How does an antibody grip a surface crowded with lysine and arginine? Their long, flexible side chains are comfortable in water, and burying them costs energy that new interactions must repay. That is the problem at this site on a PaaI family thioesterase from the Asgard group, where charged loops adjoin partly hydrophobic strands.

Target sequence: MDPKKLKEYAQRDNYFEFMGIQVLDIREGKAKVSLKFENKFMNFFNAGHGGAIYSLADSAFQLACNASADIEIAVALSTNLNHIKKVEVGERLVADAEVIASTRKTSITEINIKNEKEELVAVFRGVAYLKRKKEAA

Starting antibody Fv: VH: QVQLVQSGAEVKKPGSSVKVSCKASGYTVSDYEMHWVRQAPGQGLEWIGWINLFMDDIEYNEKFKGKATITADESTNTAYMELSSLRSEDTAVYYCARSKDDIPLIYWGQGTLVTVSS VL: DIQMTQSPSTLSASVGDRVTITCRSSQSLKLLLGDNLLEWYQQKPGKAPKLLIYKASKLQSGVPARFSGSGSGTEFTLTISSLQPDDFATYYCFQDYYTTGTFGQGTKVEVK

Computed backbone of the complex, before any changes:
Amino acid sequence: MDPKKLKEYAQRDNYFEFMGIQVLDIREGKAKVSLKFENKFMNFFNAGHGGAIYSLADSAFQLACNASADIEIAVALSTNLNHIKKVEVGERLVADAEVIASTRKTSITEINIKNEKEELVAVFRGVAYLKRKKEAA
Amino acid sequence: QVQLVQSGAEVKKPGSSVKVSCKASGYTVSDYEMHWVRQAPGQGLEWIGWINLFMDDIEYNEKFKGKATITADESTNTAYMELSSLRSEDTAVYYCARSKDDIPLIYWGQGTLVTVSS
Amino acid sequence: DIQMTQSPSTLSASVGDRVTITCRSSQSLKLLLGDNLLEWYQQKPGKAPKLLIYKASKLQSGVPARFSGSGSGTEFTLTISSLQPDDFATYYCFQDYYTTGTFGQGTKVEVK
Repeated sequence: MDPKKLKEYAQRDNYFEFMGIQVLDIREGKAKVSLKFENKFMNFFNAGHGGAIYSLADSAFQLACNASADIEIAVALSTNLNHIKKVEVGERLVADAEVIASTRKTSITEINIKNEKEELVAVFRGVAYLKRKKEAA
Repeated sequence: QVQLVQSGAEVKKPGSSVKVSCKASGYTVSDYEMHWVRQAPGQGLEWIGWINLFMDDIEYNEKFKGKATITADESTNTAYMELSSLRSEDTAVYYCARSKDDIPLIYWGQGTLVTVSS
Repeated sequence: DIQMTQSPSTLSASVGDRVTITCRSSQSLKLLLGDNLLEWYQQKPGKAPKLLIYKASKLQSGVPARFSGSGSGTEFTLTISSLQPDDFATYYCFQDYYTTGTFGQGTKVEVK
């Protein structure tokens, strides 16, 4: 999907709106999204909930792997999230996704999740199955 | 060793249908993509469609949508291609061929001649 | 559907000649990370096609080194550096980068 069109779709995404996920940038094979970790995203130990971090990373992954004019749809086959730093209430995280490998039917995207101090909070890797358009727009 | 063995030649009347089989050995049919390709006498290769059974992903050349049906049966390790509403223009050799992602069409069936005549 | 146009449709040549066949795609076949998903097949009468070249330029195992492929994006070339008697055949380019596959119309290489 063309990155400009994909950004328009993302601005109307119900889950992005529900979570408060902001789309910062979408380019060919790349995406950046952010989320402010308000109290509702904290776990029992007052740390950022792993599910919320996953939602942010997965949103970047979904946008990045679909951000190409020759792709009709890219769907997740597998994802992995590794946590590095605790997330404190009120922190804004940025997930920065980049497609790092592509074949005819698959792609691999790496996502780095950082706080406002540019410290790495988590890393995410996604594998997508690709359905390409019959011809590029 | 990987091998694709197709069903035998068929002679059909216009308006009928034909189902060509492609039995795979040396691998599991659901682990790879299977393509179907035809070649009319004296003509070039024409891609019909393909199936990835594991991903439930089936695609057809637009020309063959509604005319060709591609299926596979894991229990017999066999892929099938059925053509309906046969016309004389459908007289061709029909091939099956295997791929996976970036792995190209290395293994081909021997071909099945389908003759459509009045 | 993606269109694949080969040139020439028929080529007359002698043993030892350098043979060049071109293939043009209506859309780019280049992956985001640089690979071109274009294949070349050889076919002799009564036989299934045989893979020669994949990813535009990579030689399939067991294929003689006189065959080479080049090109990127929408323009691709198959070259036979010194034609041998075994090389009189029909050659097809093929793409399945997009959702549907497409063969070129073929190039028949004949004895001059």

Every structure and binding outcome here comes from computation rather than experiment. Antibody residues are marked VH or VL, and numbering is sequential along each chain.

## VH 33 and 101

What happens when two acids become neutral, in VH E33→Q + VH D101→S?

Prediction: Binding is predicted to be severely impaired. In the parent sequence, VH E33 forms a salt bridge with target R104, while VH D101 hydrogen-bonds along the target's T103–K105 loop. The mutant has no reliably modelled complex, and neither mutation can be blamed alone.

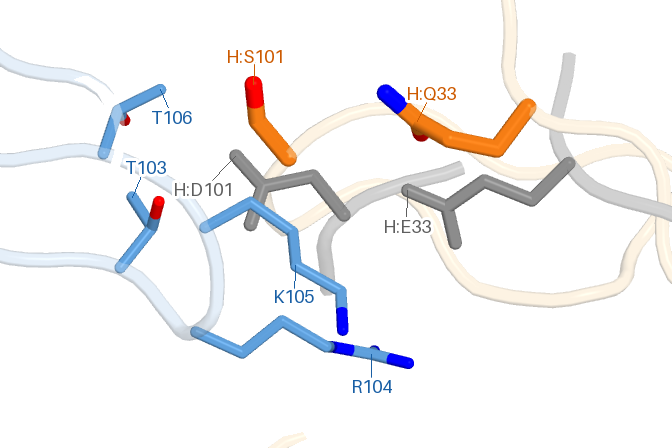
VH E33→Q + VH D101→S near target T103, R104 and K105, with old side chains gray, new ones orange and target residues blue. Throughout, dashed lines are the polar contacts of just the one model drawn; only those that persist from model to model count as bonds in the text.

## VH 100 and 101

How does CDR-H3 respond to VH K100→T + VH D101→N?

Prediction: The pair is computed to be favorable and enters the parent sequence. VH K100 has no lasting target contact, whereas threonine makes a backbone hydrogen bond to target R104. VH N101 uses its backbone to bond with target T103 and R104, and VH E33 gains a salt bridge to target K105. Removing a lysine near a positive loop may help, though the mutations are not tested separately.

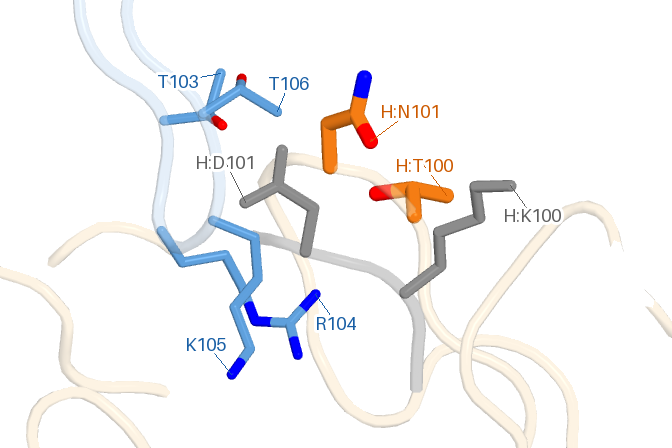
VH K100→T + VH D101→N beside target T103 through T106.

## VH 104 and VL 98

What follows from adding charges with VH P104→R + VL Y98→D?

Prediction: This mutant is computed to be strongly unfavorable. The proline rests against target R104, and the tyrosine against target K134, E135 and A136. No dependable pose emerges afterward, so lost packing and repulsion between like charges are only plausible explanations.

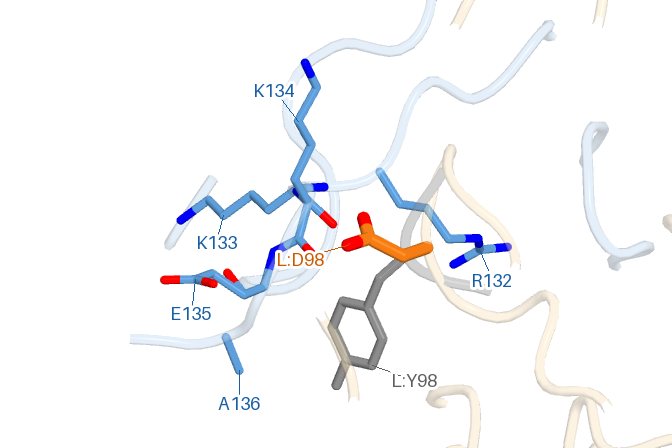
VL Y98→D laid onto the parent's pose, beside target R132 through A136.

## VH 33

Does an acid's length matter in VH E33→D?

Prediction: The shorter acid is predicted to impair binding. Salt bridges to target R104 and K105 survive, but packing against K105 disappears. Glutamate's extra methylene apparently supplies something that charge alone does not.

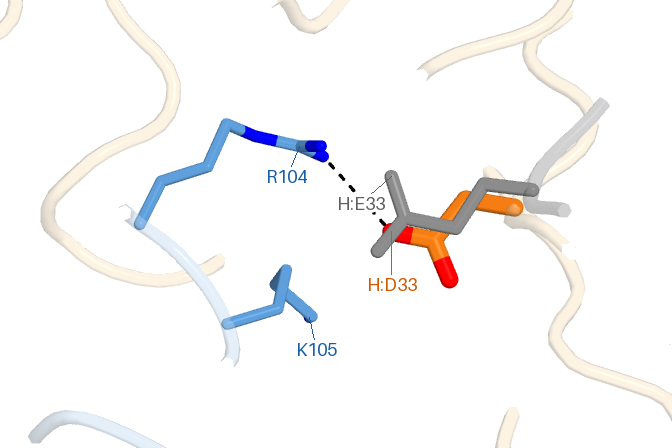
VH E33→D with target R104 and K105.

## VH 104 and VL 27

What should we expect of VH P104→A + VL Q27→M?

Prediction: Computed binding is essentially unchanged, and the parent sequence stays. Alanine only grazes target R104, and methionine gives up glutamine's contact with target A136. These packing contacts seem to contribute little.

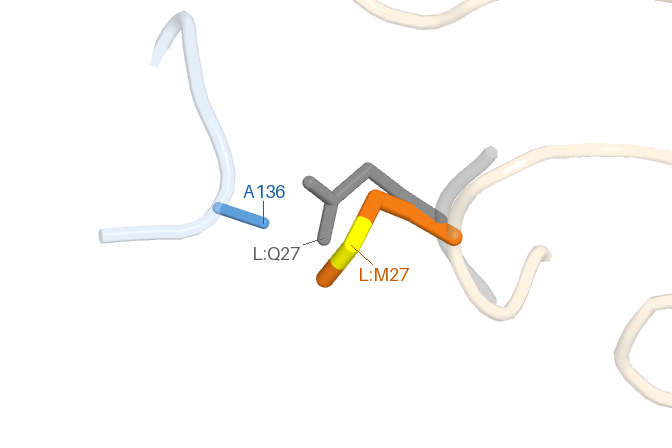
VL Q27→M near target A136.

## VH 57 and VL 33

How do branched hydrophobic side chains fare in VH D57→I + VL L33→V?

Prediction: Together they are predicted to impair binding greatly. Isoleucine cannot reproduce the aspartate's hydrogen bond to target Y129 or its salt bridge to K131. Valine is shorter than the leucine lying against target I100 and A101. Either loss could matter, but the mutant cannot be placed with confidence.

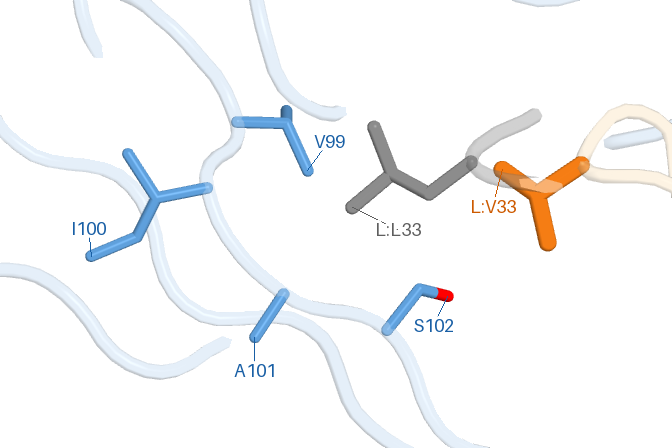
VL L33→V alongside target V99 through S102.

## A ring at VH 99

What does extra bulk do in VH S99→Y?

Prediction: Tyrosine is computed to be highly unfavorable. Serine just brushes target R104, and the mutant yields no trustworthy binding arrangement. There is probably too little room for a ring.

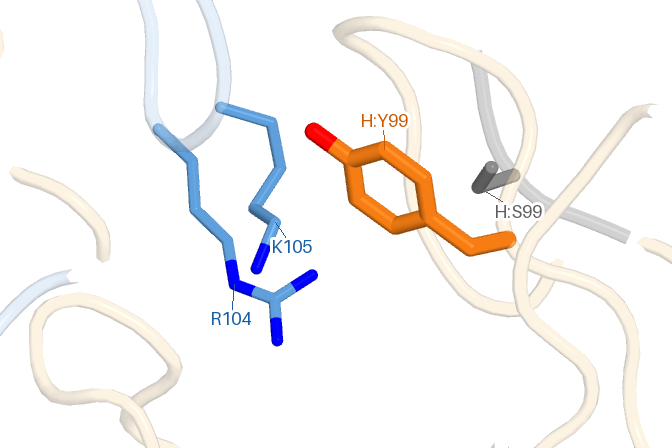
VH S99→Y near target R104 and K105.

## Glycine at VH 99

And if the side chain goes altogether, in VH S99→G?

Prediction: The effect is computed to be about neutral, so serine stays. Glycine also brushes target R104, while VH N101 loses its contacts with target T103. Both mutants at this position fit a preference for small residues, with no need for the hydroxyl.

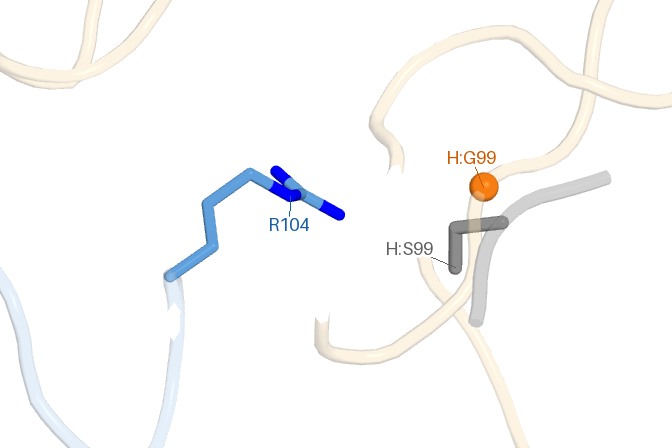
VH S99→G next to target R104.

## VH 102

What comes of trading a carboxylate for a hydroxyl in VH D102→S?

Prediction: The trade is predicted to impair binding. Aspartate sits against target T103, whereas serine scarcely reaches T103 or R104. Lost packing may explain this, as may weaker attraction to the positive loop.

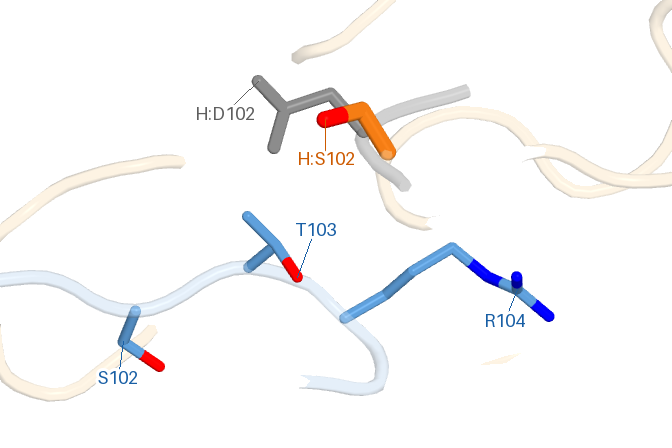
VH D102→S with target S102, T103 and R104.

## VL 31 and 37

How does CDR-L1 take the larger side chains of VL L31→R + VL L37→Y?

Prediction: The combination is computed to be unfavorable. Arginine forms a salt bridge with target D70 but also approaches the positive R132. Tyrosine keeps leucine's contact with target R104 and adds T103. Meanwhile, VL Y97 loses its hydrogen bond to target D70 and its packing against R132, and VH E59 loses its salt bridge to target K131. The new contacts may cost more than they return.

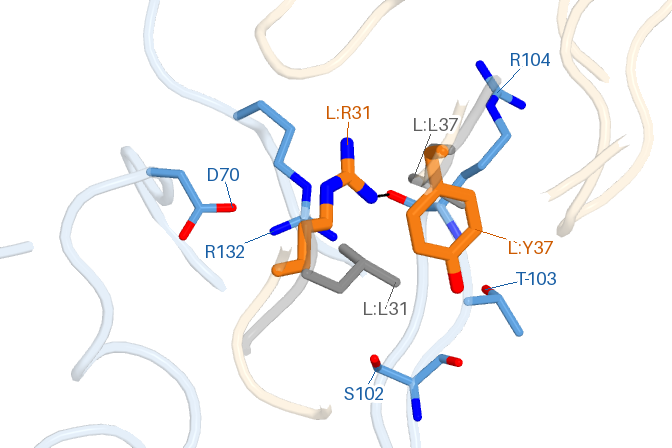
VL L31→R + VL L37→Y among target D70, T103, R104 and R132.

## VH 59 and VL 32

What about a shorter acid and a new ring, VH E59→D + VL L32→Y?

Prediction: These mutations are predicted to impair binding. Aspartate still pairs with target K131 and K134, and tyrosine meets target E28 as leucine does. VH N101 shifts from target T103 and R104 toward K105 and T106, but the contacts offer no clear explanation.

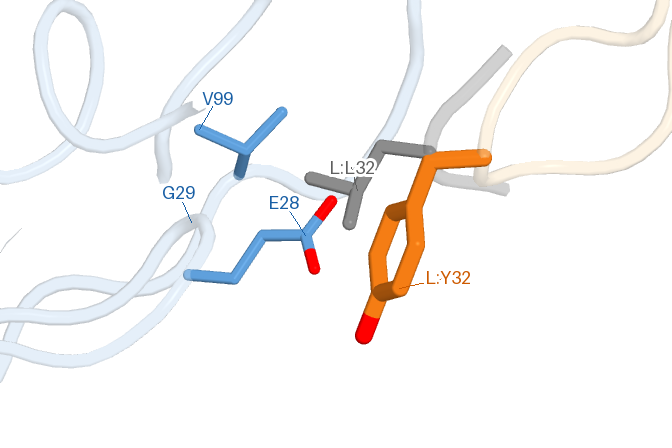
VL L32→Y near target E28, G29 and V99.

## VL 31

Does moving a methyl branch register, in VL L31→I?

Prediction: Isoleucine is predicted to improve binding and joins the parent sequence. Leucine only skims target S102, T103 and R132, while isoleucine packs against them. VH N101 also gains a backbone hydrogen bond with target K105. The likely advantage is a closer fit without the charge that arginine brings.

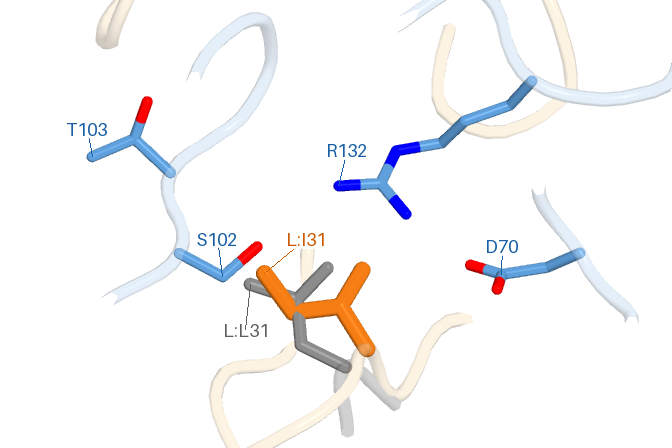
VL L31→I among target D70, S102, T103 and R132.

## VH 103 and VL 97

What results from keeping each residue's chemical class, in VH I103→M + VL Y97→W?

Prediction: The result is computed to be very unfavorable. Methionine, like isoleucine, hardly meets target R104. Tryptophan still touches target D70 but loses tyrosine's hydrogen bond to it and the packing against R132. The salt bridge from VH E59 to target K131 also goes. The contacts point toward tryptophan, though no mutant isolates it.

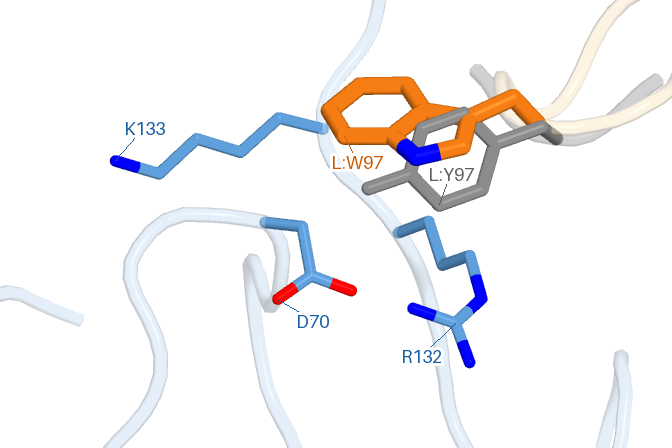
VL Y97→W beside target D70, R132 and K133.

## VH 58 and VL 32

How does the interface respond to VH I58→M + VL L32→K?

Prediction: Binding is predicted to improve, and both mutations are kept. Leucine lies against target E28 and V99, whereas lysine forms a salt bridge with E28. Methionine lightly touches target K131, where isoleucine has no stable contact, and neighboring VH D57 gains a hydrogen bond to target Y129. Charge pairing is an appealing explanation, but either mutation may contribute.

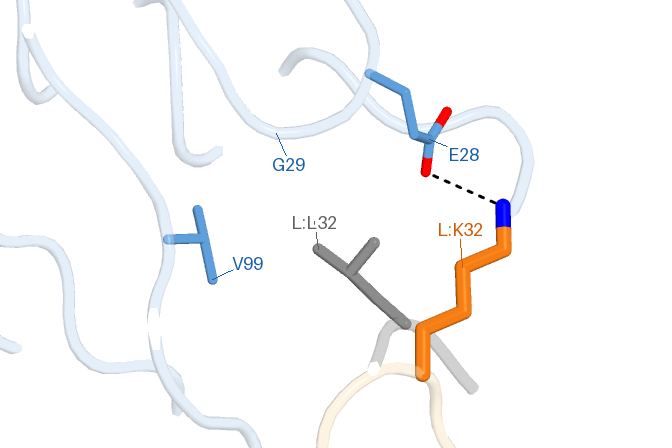
VL L32→K near target E28, G29 and V99.

## What the predictions favor

The best design carries VH I58→M + VH K100→T + VH D101→N + VL L31→I + VL L32→K. It is predicted to bind far better than the start, with a confidently modelled interface.

Final antibody Fv: VH: QVQLVQSGAEVKKPGSSVKVSCKASGYTVSDYEMHWVRQAPGQGLEWIGWINLFMDDMEYNEKFKGKATITADESTNTAYMELSSLRSEDTAVYYCARSTNDIPLIYWGQGTLVTVSS VL: DIQMTQSPSTLSASVGDRVTITCRSSQSLKIKLGDNLLEWYQQKPGKAPKLLIYKASKLQSGVPARFSGSGSGTEFTLTISSLQPDDFATYYCFQDYYTTGTFGQGTKVEVK

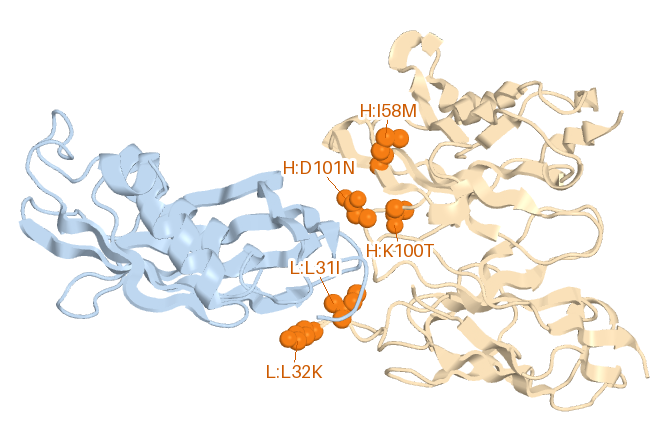
The whole final complex, with the target pale blue, the antibody pale orange and side chains that differ from the start as orange spheres.

The predictions favor acids facing the target's basic residues: VH E33 at R104 and K105, VL D96 at R104, VH D57 at K131, and VH E59 at K131 and K134. Reach matters at VH 33, where glutamate outperforms aspartate. Along the target's T103–K105 loop, they favor keeping VH D102, while neutral VH T100 and N101 supply backbone hydrogen bonds.

Hydrophobic side chains complete the modelled fit, with VH M55 against target L77 and Y129, VL L33 along target V99–A101, and VL I31 against target S102 and T103. The target's acids get polar partners, VL K32 for E28 and VL Y97 for D70.

The predictions discourage bulk at VH 99. Less certainly, because the evidence comes from paired mutations, they also discourage removing salt-bridging acids, replacing VL Y97 or Y98, and placing positive charge beside target R104 or R132.